# Fitting a nanobody across helices, a loop and a strand edge

The target was 2-amino-4-hydroxy-6-hydroxymethyldihydropteridine pyrophosphokinase from an unclassified Desulfobacteraceae bacterium. The site posed a mixed chemical problem: nonpolar helical surface flanked by lysines, next to loops and strands offering backbone groups and acidic side chains. A nanobody had to cover the greasy parts without burying polar groups unpaired.

Target sequence: MTHTVYIAIGSNLGDKLSNCRKGIELLEKSGVSILACSHFYKTDPVDYADQDRFINAAVKAETDLSPLLLLKALKSIEKQAGRVETVRFGPRVLDMDIIFYDDLTMDEAGLTIPHPRMHKRGFVLTPICDIAPEFIHPVLTQTMTELLKQFDNDSPHEVSLYR

Starting nanobody: QVQLQESGGGLVQPGGSLRLSCAASGRTSNINTMSWFRQAPGKEREFVAVAFVFIGVTFYADSVQGRFTVSRDDAKNTVYLQMNSLKPEDTAVYYCAIRQSYRGRSPSTYWGQGTQVTVSS

Here is the predicted structure of the unmutated complex.
Amino acid sequence: MTHTVYIAIGSNLGDKLSNCRKGIELLEKSGVSILACSHFYKTDPVDYADQDRFINAAVKAETDLSPLLLLKALKSIEKQAGRVETVRFGPRVLDMDIIFYDDLTMDEAGLTIPHPRMHKRGFVLTPICDIAPEFIHPVLTQTMTELLKQFDNDSPHEVSLYR
Amino acid sequence: QVQLQESGGGLVQPGGSLRLSCAASGRTSNINTMSWFRQAPGKEREFVAVAFVFIGVTFYADSVQGRFTVSRDDAKNTVYLQMNSLKPEDTAVYYCAIRQSYRGRSPSTYWGQGTQVTVSS
Repeated sequence: MTHTVYIAIGSNLGDKLSNCRKGIELLEKSGVSILACSHFYKTDPVDYADQDRFINAAVKAETDLSPLLLLKALKSIEKQAGRVETVRFGPRVLDMDIIFYDDLTMDEAGLTIPHPRMHKRGFVLTPICDIAPEFIHPVLTQTMTELLKQFDNDSPHEVSLYR
Repeated sequence: QVQLQESGGGLVQPGGSLRLSCAASGRTSNINTMSWFRQAPGKEREFVAVAFVFIGVTFYADSVQGRFTVSRDDAKNTVYLQMNSLKPEDTAVYYCAIRQSYRGRSPSTYWGQGTQVTVSS
């Protein structure tokens, strides 16, 4: 049985855009079919510390992997990306998080779905609105567009288009 | 067009071992995963193990972790499930499954016919 999933992707070390694209490629090769990919975005810090900025995107995909197997696949892909380029500096070369898995709610074994802080993160909400503006959060019962508006009202817009 | 053939099932005593094989033939390009599932009588089919072909990692259900090992022979397009320290609760029909990208974005899952494993005194 296939499931619709939304995955946040980011990188803040090395060739950030290339790292994100490699993660997407490895997802596809793992049997996670990419249906849509957002634009890439960057965080605008107060002091313009470009080396600390994340490049962020989101993908809509289909998979028959269970939530826990999907998480394990994502973590393995992260390690492979980090191992090649940043073994000494840790695993921040590539981050991938499950944001939604169908309309499932769960909180077990180190995995919470929907992601518990996605609605407080412009770098998640902004790219998700590219690909699923009308998707309704299964717990908050609001669309991605509505959540982004609430985020923008509470916090200055910190995210800008990268590509 | 991929065809799957399982083998290696049978009757075994508790604590014993079996090795299952699943040979893929026909269209075997672009295989993403090779997996084992099982179904006990009156129960839903459940995940046992998976091998991710391209990222080269394996994962197991908690109930079999440390007892079962999945391995692959890429030259033969065959996945194996080595089952050690078998318990009566491992009794089930075991199914091989592969997920394969075919002509586009919608990968398909293909299933074998299953092989019976019975763990009994």

Every structure and outcome here came from a prediction model, and binding was never measured. Residues are numbered sequentially along each chain, not by an antibody scheme.

At the start, the nanobody's CDR2 lay across the target's helices, CDR1 met the loop around target Ser30, and CDR3 reached target Asp64. Each trial made one mutation in the nanobody and was compared with the reference, the best design up to that point.

## The helical face and its rim

Trial 1 changed Ile55 to Arg, and predicted binding was weaker. In CDR2, the isoleucine had rested against target Leu26 and Ile77 while its backbone hydrogen-bonded to target Gln80. The variant could not be placed reliably on the target. A long, charged side chain probably suited this nonpolar patch poorly.

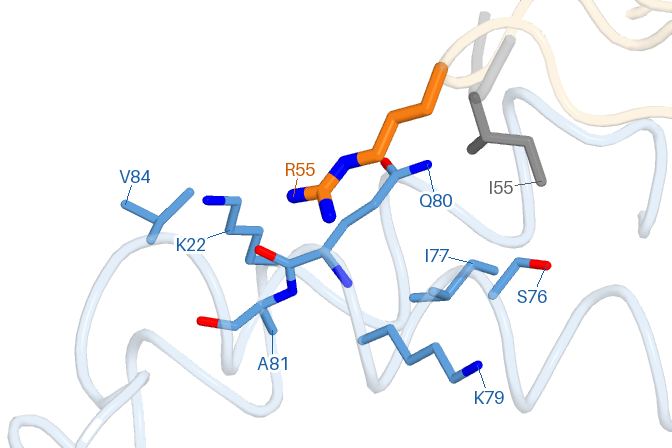
Ile55 to Arg, laid onto the earlier pose near target Ser76, Ile77 and Gln80, with the old side chain gray, the new one orange and target residues blue. The close-ups each come from a single predicted structure, whose polar contacts are dashed; only those that persist from model to model count as bonds in the text.

In trial 2, Asn32 to Leu scored below the reference. This CDR1 asparagine had hydrogen-bonded to the backbone of target Lys29 and lain along Lys29, Ser30 and Gly31. With leucine, the model found no convincing arrangement. Leucine is similar in size but has no polar side-chain group, which may have mattered beside exposed backbone.

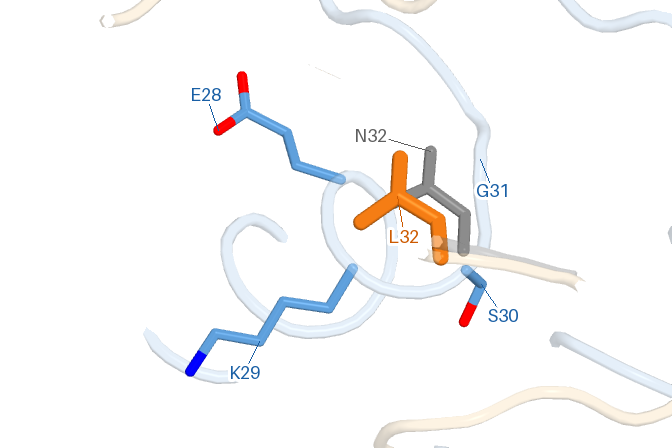
Asn32 to Leu beside target Glu28, Lys29, Ser30 and Gly31.

Ser106 to Tyr, in trial 3, sent computed binding down. The CDR3 serine had only grazed target Ser33, yet the variant's position on the target became uncertain. So light a contact explained little, though the ring may have been too bulky for the space.

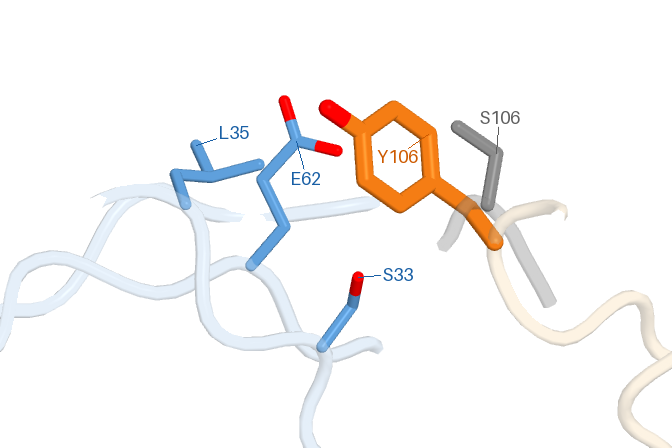
Ser106 to Tyr near target Ser33, Leu35 and Glu62.

Trial 4 took Phe59 to Lys and gave weaker predicted binding. The CDR2 ring had leaned on target Lys72, whose side chain is hydrocarbon for most of its length. No dependable pose emerged for the variant, plausibly because a flexible, charged chain could not replace that flat nonpolar surface. The starting design remained the reference.

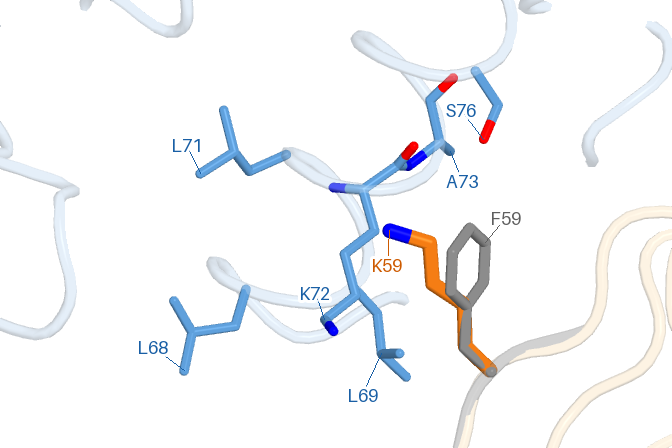
Phe59 to Lys, laid onto the earlier pose near target Leu69, Lys72, Ala73 and Ser76.

## Around the charged residues Asp64, Lys72 and Glu62

With Arg99 to His, in trial 5, computed binding went up sharply. The CDR3 arginine had formed a salt bridge with target Asp64 and a hydrogen bond to the backbone of target Gly31. Histidine gave up both and simply sat against Asp64. Meanwhile, the nanobody's Ser101 gained a hydrogen bond to the backbone of target Glu28 and settled against target Gly31 and Ser33. The shorter side chain may have let CDR3 seat itself better, outweighing the lost salt bridge. This variant became the reference.

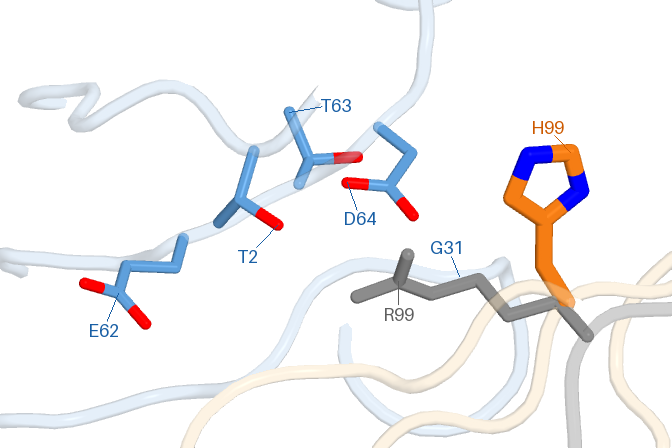
Arg99 to His near target Gly31, Glu62, Thr63 and Asp64.

Trial 6 changed Phe59 to Glu, which scored far below the new reference. An acid might in principle have paired with target Lys72, but the ring's packing gave way to no trustworthy pose at all. Since both charges had lost here, the likely requirement was nonpolar contact along the lysine.

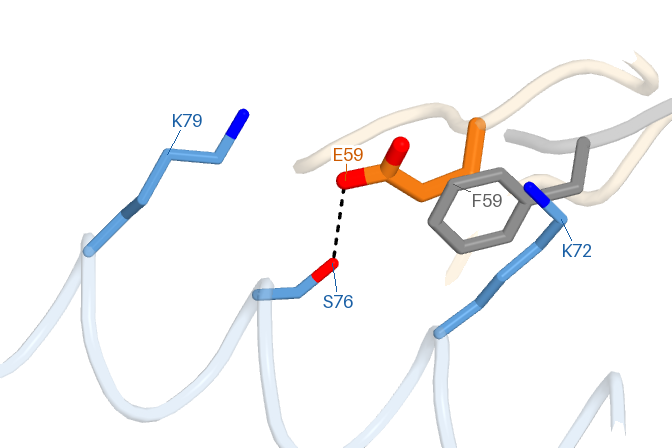
Phe59 to Glu near target Lys72, Ser76 and Lys79.

After Ser106 to Arg in trial 7, predicted binding was much weaker. In this reference, the serine hydrogen-bonded to target Glu62. Arginine hardly reached that acid despite its opposite charge, and the nanobody's Ser101 lost contact with target Ser33. Together with the tyrosine result, this suggested room for only a small side chain.

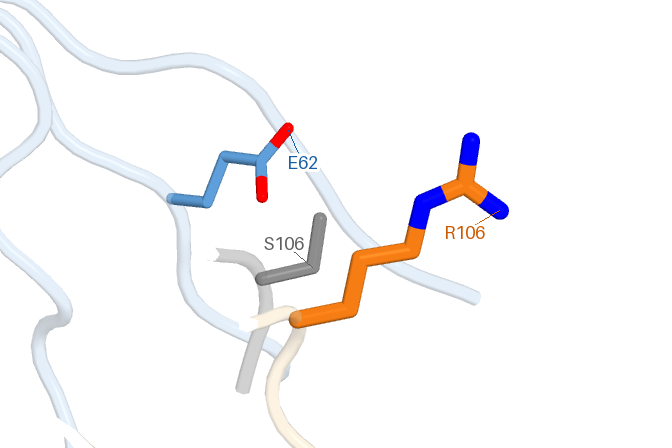
Ser106 to Arg beside target Glu62.

## The Ser30 loop and the neighboring strand

Trial 8, Asn32 to Asp, brought computed binding down steeply. Aspartate still touched target Lys29, but its hydrogen bond went to the backbone of Gly31 instead. The nanobody's Ile55 picked up contact with target Gln80, while in CDR3, Ser101 came away from target Gly31 and Ser33, and Tyr102 lost its backbone hydrogen bond to Ser33. Aspartate keeps asparagine's shape but, like leucine, lacks the amide that can donate a hydrogen bond. That difference may have unsettled the nearby CDR3.

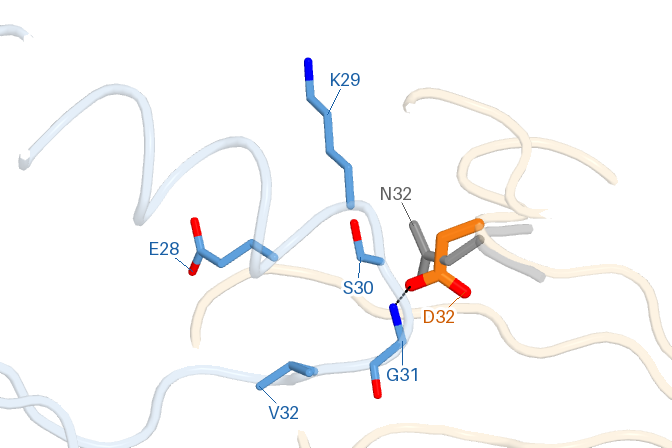
Asn32 to Asp along the target segment from Glu28 to Val32.

In trial 9, Phe52 to Ala scored far below the reference. This CDR2 ring had spanned target Ser30, Leu65 and Ala73, where the loops meet a helix. Without it, the model could not settle on a binding position. A methyl group presumably left too much of that space empty.

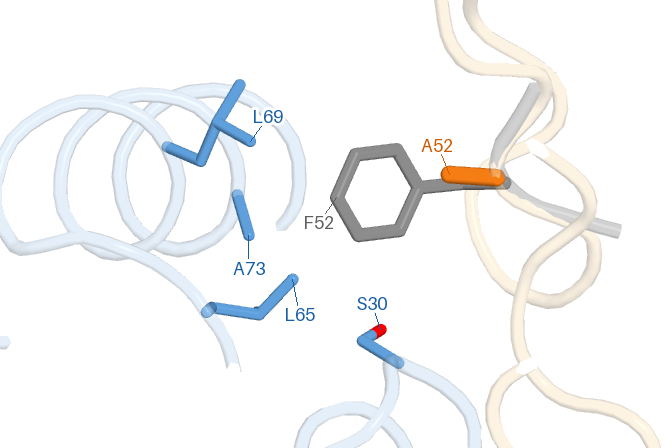
Phe52 to Ala, laid onto the earlier pose among target Ser30, Leu65, Leu69 and Ala73.

Arg105 to His, in trial 10, made predicted binding much weaker. This CDR3 position hydrogen-bonded to target Ser33 through its own backbone, and histidine kept that bond. The nanobody's Ser101 and Pro107 both lost their packing against Ser33, hinting at a shift in the loop, but these changes did not clearly account for so large a drop.

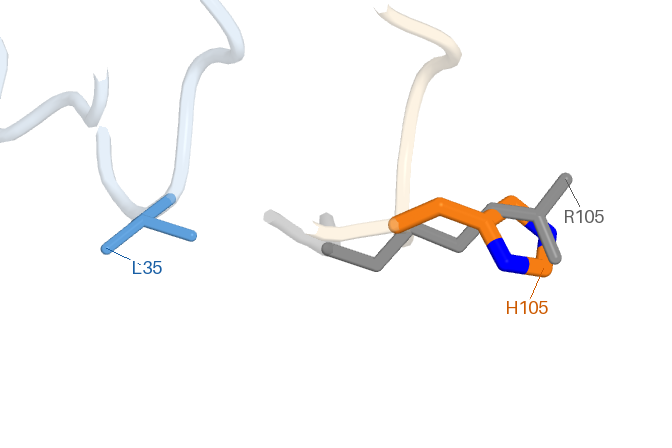
Arg105 to His near target Leu35.

Trial 11 changed Ser101 to Gln, and computed binding went down a long way. The serine had nestled against target Gly31, Val32 and Ser33 while hydrogen-bonding to the backbone of Glu28. The variant had no reliable pose. Glutamine can also form hydrogen bonds, so its extra length was the likelier problem. The design carrying His99 was still the reference.

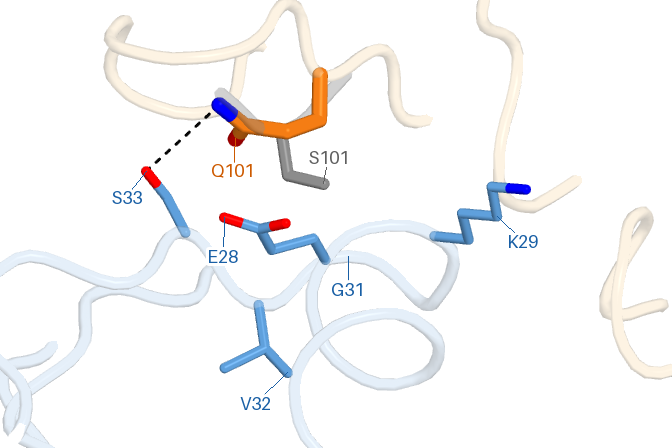
Ser101 to Gln near target Glu28, Gly31, Val32 and Ser33.

## Where the CDRs meet Leu65, Asp64 and Ile77

In trial 12, Thr33 to Ile scored above the reference. The CDR1 threonine had only brushed target Ser30, whereas isoleucine packed against Ser30, Gly31 and Leu65. The nanobody's Asn32 lost its hydrogen bond to target Lys29 and its contact with Gly31, and His99 eased away from target Asp64. A larger, nonpolar side chain reaching Leu65 apparently more than repaid those losses. Ile33 joined His99 in the new reference.

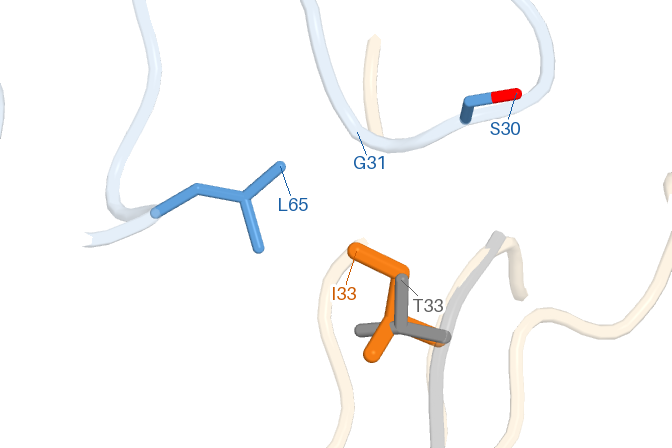
Thr33 to Ile near target Ser30, Gly31 and Leu65.

Trial 13 tried Asn32 to Leu on this background, and predicted binding was weaker. Both side chains simply packed against target Lys29, so the contact changes lay elsewhere. The nanobody's His99 regained contact with target Asp64, but Ser101 lost its hydrogen bond to target Glu28 and its packing on Gly31 and Ser33. As the aspartate trial had suggested, asparagine may have helped hold CDR3 in place.

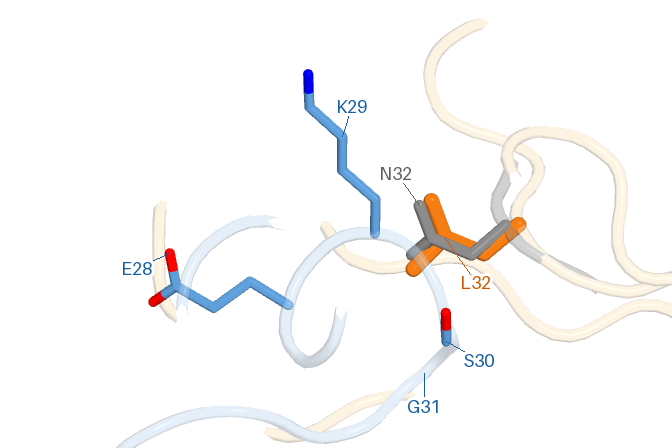
Asn32 to Leu, in the design carrying Ile33, beside target Glu28, Lys29, Ser30 and Gly31.

For His99 to Thr, in trial 14, computed binding went up. Neither side chain did more than skim target Asp64, and the nanobody's Ser101 lost its packing on target Ser33, so the contacts did not explain the gain. It did fit a trend toward smaller, uncharged residues at this position. Thr99 was carried into the reference.

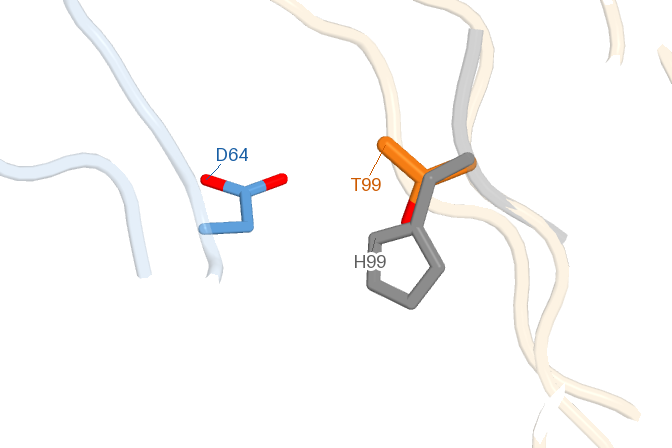
His99 to Thr near target Asp64.

Trial 15 changed Ile55 to Thr and scored far below the reference. The isoleucine had packed against target Ile77 and Gln80, keeping its backbone hydrogen bond to the latter. The variant could not be positioned with any certainty. Threonine is branched like isoleucine but smaller and polar, so this result and the arginine one both pointed to a need for nonpolar packing.

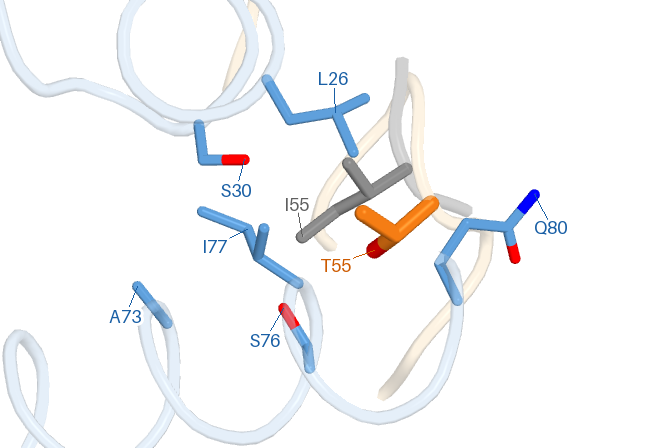
Ile55 to Thr near target Leu26, Ser76, Ile77 and Gln80.

## The assembled interface

The best design came from trial 14 and differed from the start by Thr33 to Ile and Arg99 to Thr. Its predicted binding was much stronger than the starting nanobody's, and its interface was modelled with confidence.

Final nanobody: QVQLQESGGGLVQPGGSLRLSCAASGRTSNINIMSWFRQAPGKEREFVAVAFVFIGVTFYADSVQGRFTVSRDDAKNTVYLQMNSLKPEDTAVYYCAITQSYRGRSPSTYWGQGTQVTVSS

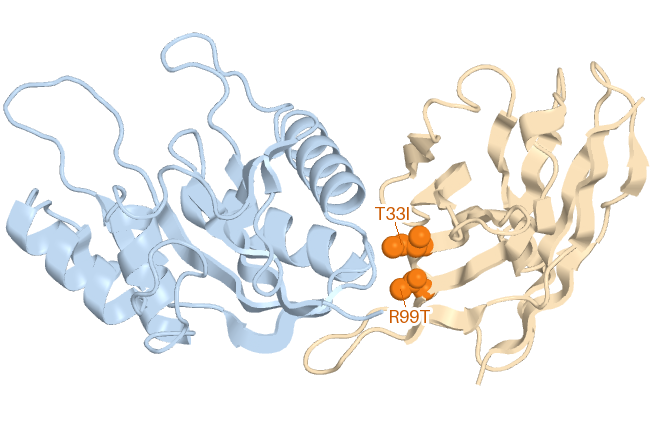
The final complex, with the target pale blue, the nanobody pale orange and the side chains that differ from the start as orange spheres.

On the helical side, the predictions favor nonpolar bulk from the binder: Phe52 over target Ser30, Leu65 and Ala73, Ile55 against target Ile77 and Gln80, Phe59 along target Lys72, and Ile33 reaching target Leu65. The binder's Phe47, Phe54 and Val57 extended this surface but were not tested.

Along the loop and strand, they favor compact polar side chains. In the final model, the binder's Asn32 hydrogen-bonded to the backbone of target Lys29, Ser101 to the backbone of target Glu28 and Gly31, and Ser106 to target Glu62. The CDR3 backbone also bonded to target Ser33 and Ile34. Arg103, with a salt bridge to target Glu28, and Thr109, with a hydrogen bond to target Asp64, went untested. Binder position 99 did best with a small neutral residue, while 105 did better with arginine than histidine.

The predictions argue against enlarging the binder's serines at 101 and 106, shrinking Phe52, making Ile55 or Phe59 polar, or swapping the Asn32 amide for an acid or a hydrocarbon. They also discourage choosing a residue for opposite charge alone: at binder positions 59, 99 and 106, such residues all scored below uncharged alternatives.